# Substitutions in a minibinder against a Strongyloidea MULE transposase domain-containing protein

The target was a MULE transposase domain-containing protein from Strongyloidea, possibly a single domain of it.

Target sequence: MRVEANEASDGIQFYKPAQDSSGDGFTLVIINPTQKEWLRRYGRRALCMDDTFNLTSYSLRLATIVVADEWDRALPAAYLLSYRMTEVEIGILFEQVKKNLPSFHTDYIMTDDTNTFWNGFGRVFPTSWTKKLLCLWHAQRAMKQKASSKLNNVRV

Starting minibinder: EIRRLSSRFGGRPVTITYHPVDPDDDDPDDELYVLTLRDEETGRVVLQIYFFDTPDRAPAFVRQLD

Structure prediction before any mutation:
Amino acid sequence: MRVEANEASDGIQFYKPAQDSSGDGFTLVIINPTQKEWLRRYGRRALCMDDTFNLTSYSLRLATIVVADEWDRALPAAYLLSYRMTEVEIGILFEQVKKNLPSFHTDYIMTDDTNTFWNGFGRVFPTSWTKKLLCLWHAQRAMKQKASSKLNNVRV
Amino acid sequence: EIRRLSSRFGGRPVTITYHPVDPDDDDPDDELYVLTLRDEETGRVVLQIYFFDTPDRAPAFVRQLD
Repeated sequence: MRVEANEASDGIQFYKPAQDSSGDGFTLVIINPTQKEWLRRYGRRALCMDDTFNLTSYSLRLATIVVADEWDRALPAAYLLSYRMTEVEIGILFEQVKKNLPSFHTDYIMTDDTNTFWNGFGRVFPTSWTKKLLCLWHAQRAMKQKASSKLNNVRV
Repeated sequence: EIRRLSSRFGGRPVTITYHPVDPDDDDPDDELYVLTLRDEETGRVVLQIYFFDTPDRAPAFVRQLD
């Protein structure tokens, strides 16, 4: 049953190719079935949002929704990969969360120091009583440490 | 099961693939998906994002060649 091989089973929820040679307009949202279950199970308490991977030579931005399991371990529950990281792109990300989980709610959105994630969330969930907090740096730090250890295999 | 997409970044054509890392391995604890961005002109991998199925593993970027 792979007639529509680009269905949600591979995790791609939204894809828009670049509109020009700069990369502008590129937007990709990934929520695979495991990530959807993590959002369903753990997303009610809080979402930690981070733009931790900026690849300047290719102008590629990565935003991650992180949730904490019952042992406070960081789970990357959704990815947004895009050329721009504005409230518009963050809105696209949360539209996919809402599409996958129509009853979705979280008590908190936790970000480092930007309103981009908060404003993008508000575009999709305008009547939510969700509160904005400064980041859960422990969860973001753990994710950054794992990313850094993987990059240590890159040579000059 | 393998998804192939094409786009352009920084004036270069890139291929985007997304697939299970080991499609023959049925171990749920070792199941991974990987997204790879490859520069089509040089063949070099620009970026990889690994997706883990277990709570103890977070995705990480593996490669960027400068």

All structures were modeled, so every effect on binding described here is a prediction, not a measurement.

Step 1. The substitution p.Phe61Leu, in the binder's fifth strand, left the ranking about the same. Neither design could be placed reliably on the target, so the smaller side chain could not be judged by its contacts. The starting design remained the running best.

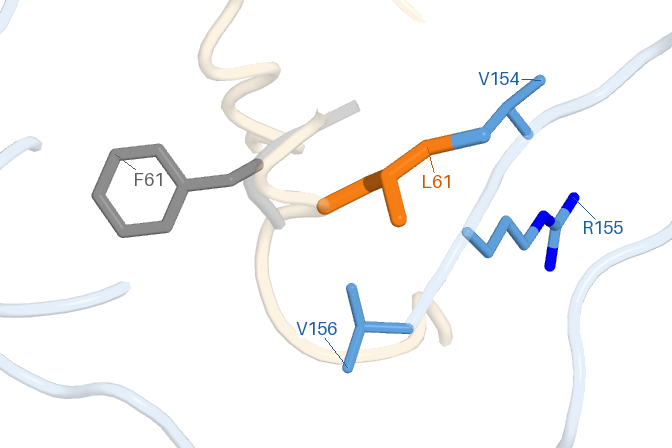
Site of p.Phe61Leu with target Val154, Arg155 and Val156, the old binder laid onto the new pose (in all close-ups, old side chain gray, new one orange, target residues blue). Only one of the repeated predictions is pictured each time, with dashes for its possible hydrogen bonds; the discussion ignores those that don't recur across predictions.

Step 2. Together, p.Phe9Thr in the first strand and p.Thr54Val in a loop were predicted to be harmless but brought no gain. The binding mode stayed uncertain, leaving no contacts to interpret, and neither was kept.

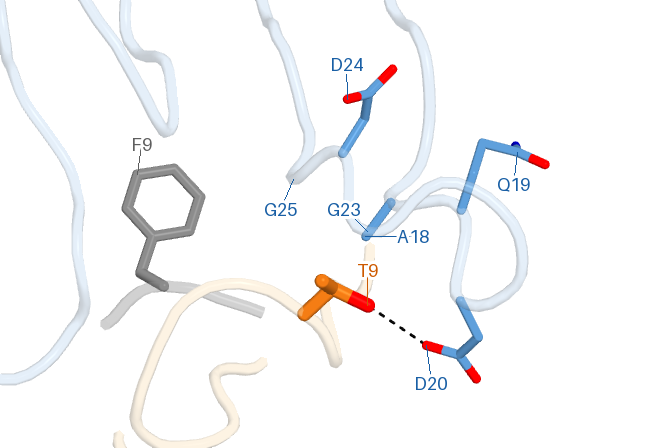
Site of p.Phe9Thr with target Ala18, Gln19, Asp20 and Gly23, the old binder laid onto the new pose.

Step 3. With p.Asp39Thr in the third strand and p.Phe61Leu, the design ranked lower. No dependable pose was available to explain this. Since p.Phe61Leu alone had been neutral, suspicion fell on the change at position 39 or on the combination. Both were discarded.

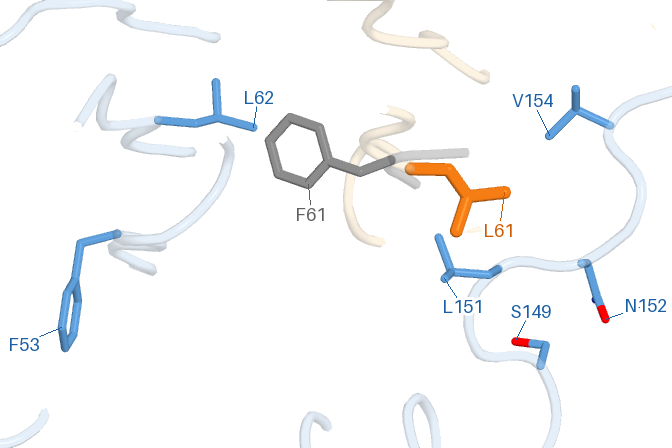
Site of p.Phe61Leu with target Phe53, Leu62, Leu151 and Val154.

Step 4. The predicted effect of p.Arg63Val, in the fifth strand, was positive, and the variant became the running best. The binder now had a defined pose, although its Val63 made no consistent contact with the target. The benefit may have been indirect: valine suits β-strands, and it replaced a long, flexible, charged side chain.

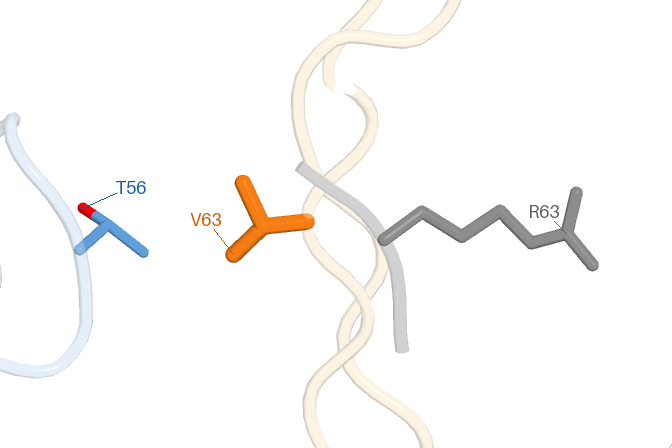
Site of p.Arg63Val with target Thr56, the old binder laid onto the new pose.

Step 5. On this background, p.Phe61Leu was predicted to weaken binding greatly and was rejected. Binder Phe61 had only grazed target Leu151, yet leucine left the pose uncertain. So small a contact did not explain the loss. The ring may have supported a binding mode that had not been established when the same substitution looked neutral in step 1.

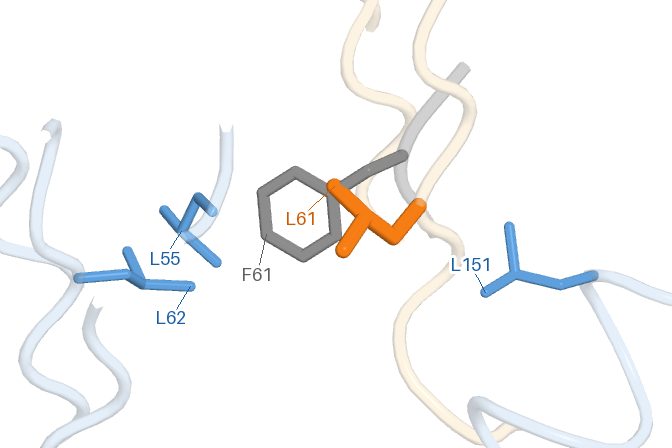
Site of p.Phe61Leu with target Leu55, Leu62 and Leu151, the variant laid onto the earlier design's pose.

Step 6. Predicted affinity was lower with p.Ser7Thr, in the first strand, and it was not kept. Threonine preserved serine's hydrogen bond to the backbone of target Ala18. Binder Arg8 gained packing on target Ser21, and binder Phe61 on target Leu62, while binder Leu35 left target Leu28. These mixed changes gave no clear reason for the decline.

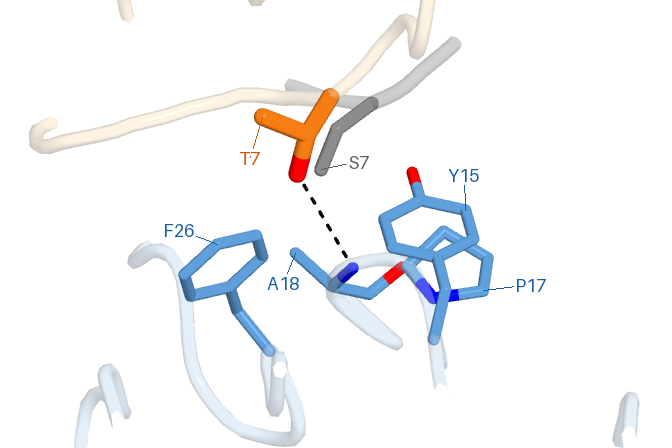
Site of p.Ser7Thr with target Tyr15, Pro17, Ala18 and Phe26.

Step 7. The pair p.Phe9Leu and p.Leu47Asp was predicted to strengthen binding, and both entered the running best. Binder Leu9 lay against target Phe26, Tyr58 and Leu60, as phenylalanine had. In the fourth strand, binder Leu47 had only packed on target Thr56, whereas aspartate also reached target Ser57 and hydrogen-bonded to its backbone and side chain. A polar group plausibly suited this hydroxyl-rich loop, although neither substitution was tested alone. Binder Ser7 and Val14 also gained packing on target Phe26 and Tyr58, respectively, and binder Leu35 moved from target Leu28 to Leu81.

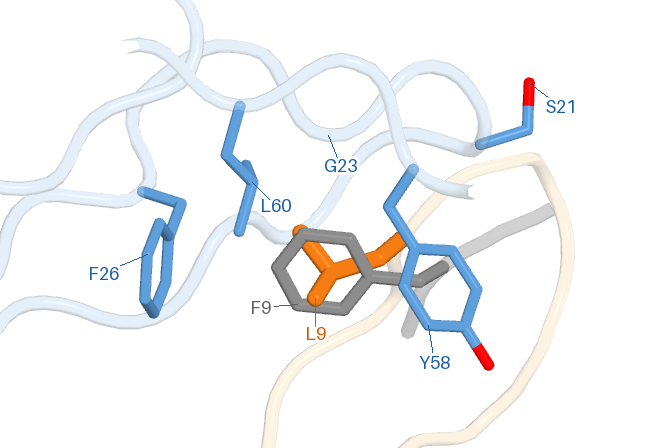
Site of p.Phe9Leu with target Phe26, Tyr58 and Leu60.

Step 8. Combining p.Pro59Gly with p.Val62Thr had a negative predicted effect, and the pair was dropped. The binder's loop residue Pro59 had rested on target Leu62 and Tyr79, but glycine only brushed target Pro76 and Tyr79. Unlike valine, binder Thr62 engaged the target, hydrogen-bonding to the Leu55 backbone and packing on Thr56. Losing proline's packing and rigidity may have outweighed these additions.

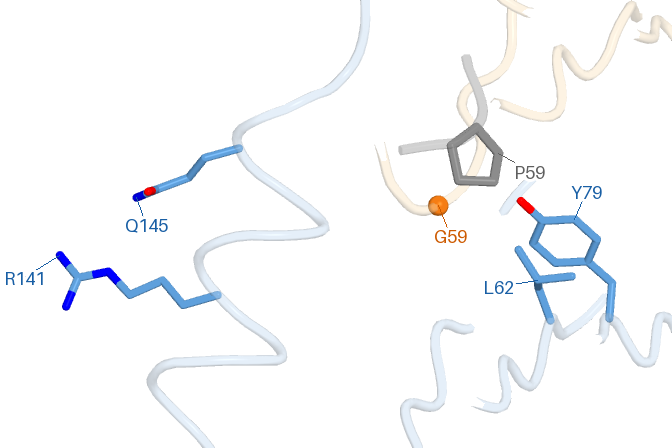
Site of p.Pro59Gly with target Leu62, Tyr79, Arg141 and Gln145.

Step 9. A variant carrying p.Arg3Ala and p.Phe51Tyr ranked far lower and was set aside. Binder Arg3, in the first strand, had formed a salt bridge with target Asp10 and packed on Ile12. Binder Phe51, in the fourth, had packed on target Ile30 and Tyr79. The variant had no reliable pose, which could reflect the missing charge, a hydroxyl added at a hydrophobic site, or both.

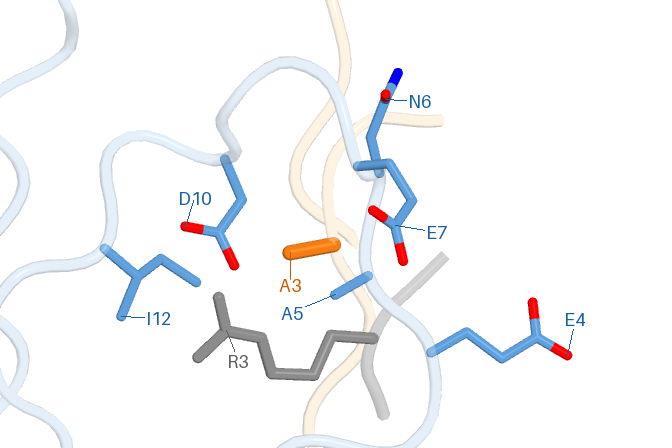
Site of p.Arg3Ala with target Glu7, Asp10 and Ile12.

Step 10. The substitutions p.Val46Asp and p.Pro55Gly were jointly predicted to be harmful and were not retained. Binder Asp46, in the fourth strand, kept valine's packing on target Tyr58 and added a hydrogen bond to it. Binder Pro55 had packed on target Arg73 and Leu75, which glycine scarcely reached. The pose shifted, and binder Asp56 lost its packing on target Arg73 and its backbone hydrogen bond with Ala74. This suggested that proline had held the loop in place.

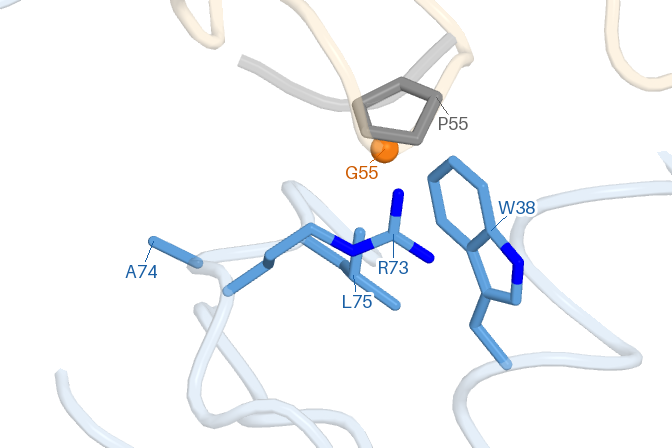
Site of p.Pro55Gly with target Trp38, Arg73, Ala74 and Leu75.

Step 11. When p.Ser7Thr was paired with p.Ala60Val, predicted affinity was higher, and both joined the running best. Like serine, binder Thr7 packed on target Pro17 and Phe26 and hydrogen-bonded to the Ala18 backbone. Binder position 60 had no lasting target contact with either residue, and binder Ile49 lost its packing on target Thr56, so the contacts did not explain the gain. Valine may have stabilized the fifth strand, but the background had changed since step 6, and neither substitution could be credited alone.

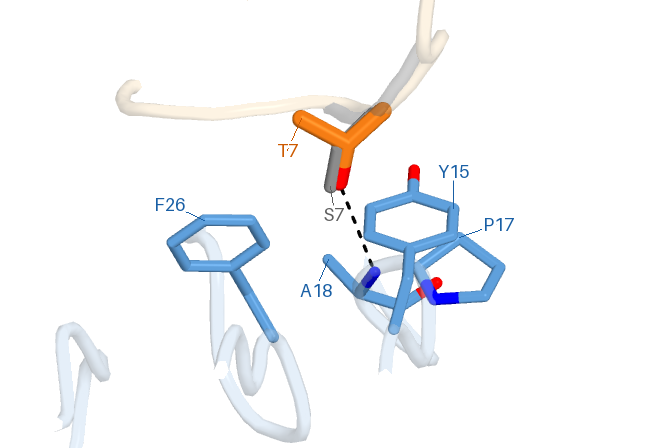
Site of p.Ser7Thr with target Tyr15, Pro17, Ala18 and Phe26.

Step 12. Introducing p.Leu9Tyr had a strongly negative predicted effect, and leucine was retained. Its packing on target Phe26, Tyr58 and Leu60 gave way to an uncertain pose. Phenylalanine had occupied this site earlier, so tyrosine's hydroxyl, with its added length and polarity, was a likelier cause than the ring itself.

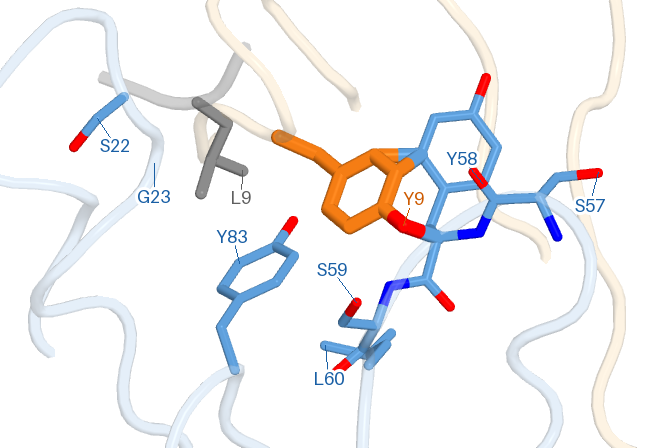
Site of p.Leu9Tyr with target Gly23, Tyr58, Leu60 and Tyr83.

Step 13. Two first-strand substitutions, p.Arg3Tyr and p.Ser6Leu, gave a much lower predicted affinity and were rejected. Binder Arg3 had bridged to target Asp10 and packed on Glu7 and Ile12, while binder Ser6 had made a backbone hydrogen bond with target Tyr15. The variant could not be placed with confidence. As in step 9, losing the positive charge was a plausible cause, but a second substitution again prevented attribution.

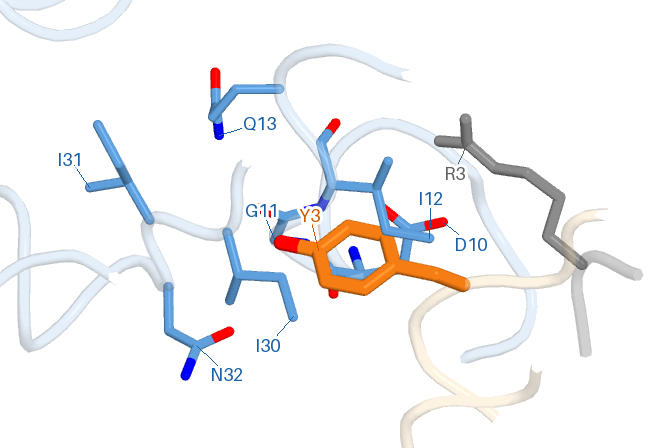
Site of p.Arg3Tyr with target Asp10, Ile12 and Ile30, the variant laid onto the earlier design's pose.

Step 14. In the third strand, p.Leu37Phe was predicted to be harmless, with about the same rank, and was not adopted. Leucine had packed on target Tyr58, and the larger ring also reached Leu60 and Leu81. Binder Leu35 moved from target Leu81 to Leu28, and binder Val62 gained contact with target Leu151. The ring apparently took over part of a neighbor's role, with no net benefit.

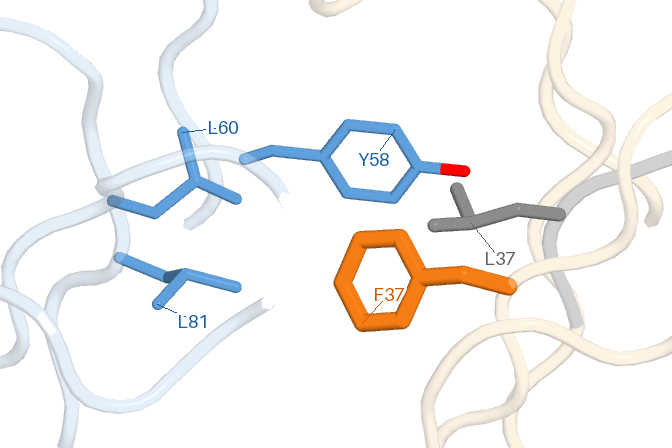
Site of p.Leu37Phe with target Tyr58, Leu60 and Leu81.

Step 15. On its own, p.Phe51Gly ranked far lower and was discarded. Binder Phe51 had covered target Ile30, Leu62 and Tyr79, and without it no pose was convincing. The ring was probably a hydrophobic anchor, although glycine may also have destabilized the fourth strand.

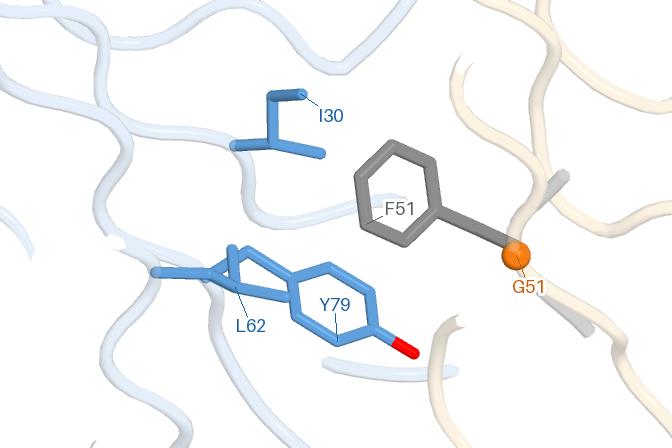
Site of p.Phe51Gly with target Ile30, Leu62 and Tyr79, the variant laid onto the earlier design's pose.

Step 16. The loop substitution p.Asp53Phe was predicted to be helpful and entered the running best. Aspartate had hydrogen-bonded to target Asn32 and packed on Thr34. Phenylalanine instead lay against target Ile30, Asn32, Gln35 and Tyr79, probably extending the hydrophobic patch around binder Phe51. Binder Phe52 gained a backbone hydrogen bond to target Tyr79. Binder Glu31 replaced Tyr18 as a hydrogen-bond partner of target Asn32, and binder Tyr33 moved from that residue to target Asp10.

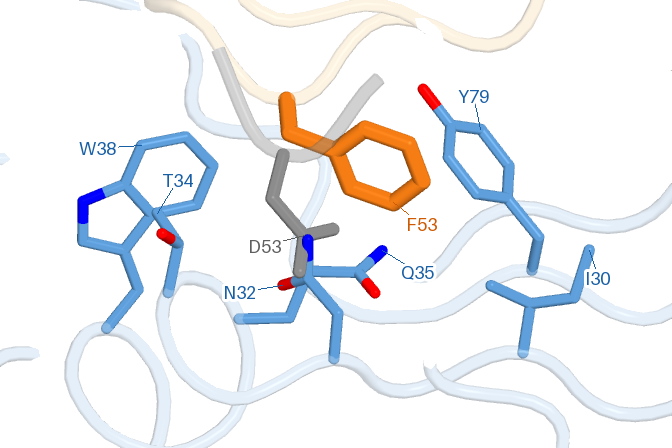
Site of p.Asp53Phe with target Ile30, Asn32, Thr34, Gln35 and Tyr79.

Step 17. With p.Leu5Arg, in the first strand, predicted affinity was lower, so leucine stayed. Arginine kept the packing on target Tyr15, reached Ile12 and formed a salt bridge with Asp10. However, binder Arg3 lost those same Ile12 and Asp10 contacts and packed on target Glu7 instead, while binder Tyr33 also left target Asp10. The new arginine appeared to compete for partners that were already engaged.

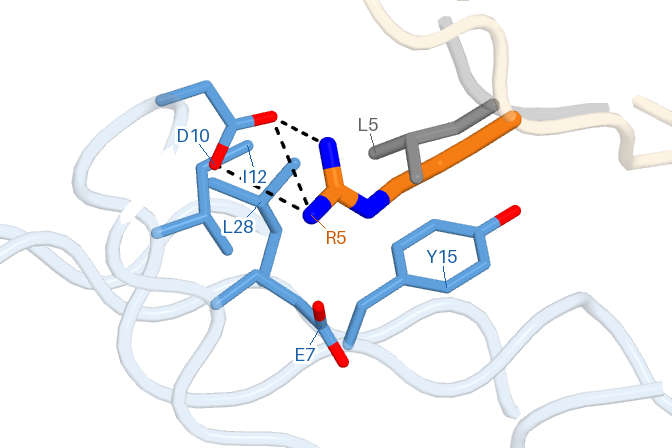
Site of p.Leu5Arg with target Glu7, Asp10, Ile12 and Tyr15.

Step 18. Together, p.Tyr33Phe and p.Asp47Ile were predicted to weaken binding sharply, and neither was kept. Binder Phe33, in the third strand, still packed on target Asp10. Binder Ile47 retained contact with target Thr56 but lost aspartate's packing and backbone hydrogen bond at Ser57. Binder Leu9 gained contact with target Gly23. The result agreed with the preference for a polar residue at binder position 47 inferred in step 7, though removing the Tyr33 hydroxyl may have contributed.

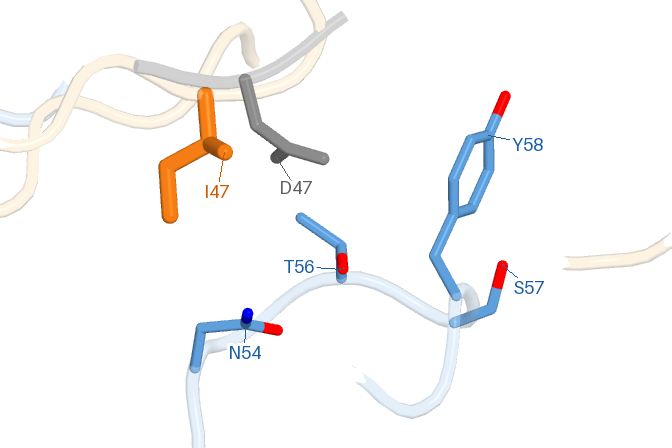
Site of p.Asp47Ile with target Asn54, Thr56, Ser57 and Tyr58.

Step 19. The combination of p.Leu5Gln and p.Asp39Leu ranked far lower and was dropped. Binder Leu5 had packed on target Tyr15, whereas binder Asp39 had made only marginal contact with target Tyr58. The variant's pose was unresolved. Glutamine may have been too polar for the Tyr15 contact, but replacing Asp39 had also accompanied a decline in step 3.

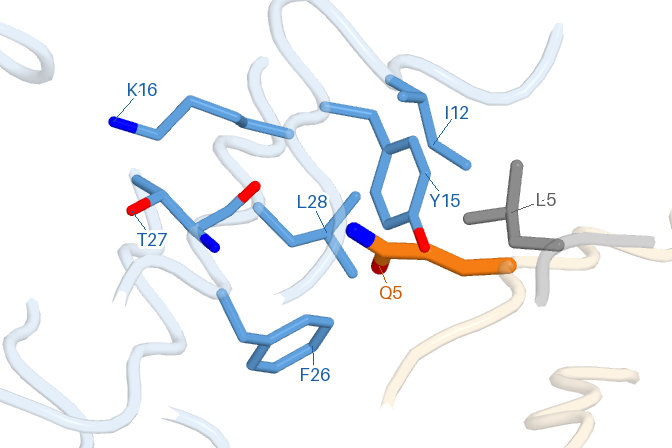
Site of p.Leu5Gln with target Ile12, Tyr15, Phe26 and Leu28, the variant laid onto the earlier design's pose.

The best design overall came from step 16 and carried p.Ser7Thr, p.Phe9Leu, p.Leu47Asp, p.Asp53Phe, p.Ala60Val and p.Arg63Val. It ranked far higher than the start and had a confidently predicted interface.

Final sequence: EIRRLSTRLGGRPVTITYHPVDPDDDDPDDELYVLTLRDEETGRVVDQIYFFFTPDRAPVFVVQLD

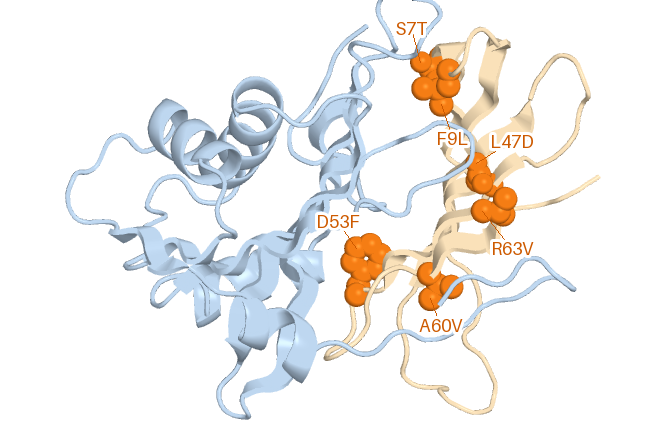
The whole final complex, with the target pale blue, the binder pale orange and side chains that differ from the start as orange spheres.

The predictions favored nonpolar side chains on two target patches. Binder Phe51, Phe53 and Pro59 covered the patch formed by target Ile30, Leu62 and Tyr79, with binder Phe61 alongside on target Leu55 and Leu62. Binder Leu9 met target Phe26, Tyr58 and Leu60, supported by binder Val14, Ile16, Leu37 and Val46. Elsewhere, binder Leu5 suited target Tyr15, and binder Pro55 suited target Trp38, Arg73 and Leu75.

The favored polar contacts were binder Arg3 with target Asp10, binder Asp47 with target Ser57, and a small hydroxyl-bearing residue at binder position 7 beside target Ala18. Backbone hydrogen bonds from binder Ser6, Gly10, Gly11, Phe52 and Asp56 further secured the modeled pose. Valine was favored at binder position 63, and possibly 60, without steady target contact.

Among single substitutions in the binder, the predictions argued against tyrosine at position 9, glycine at 51, leucine at 61 and a competing arginine at 5. On the weaker evidence of paired substitutions, they also disfavored replacing Arg3 or Asp39, a hydrophobic residue at 47, and glycine in place of Pro55 or Pro59.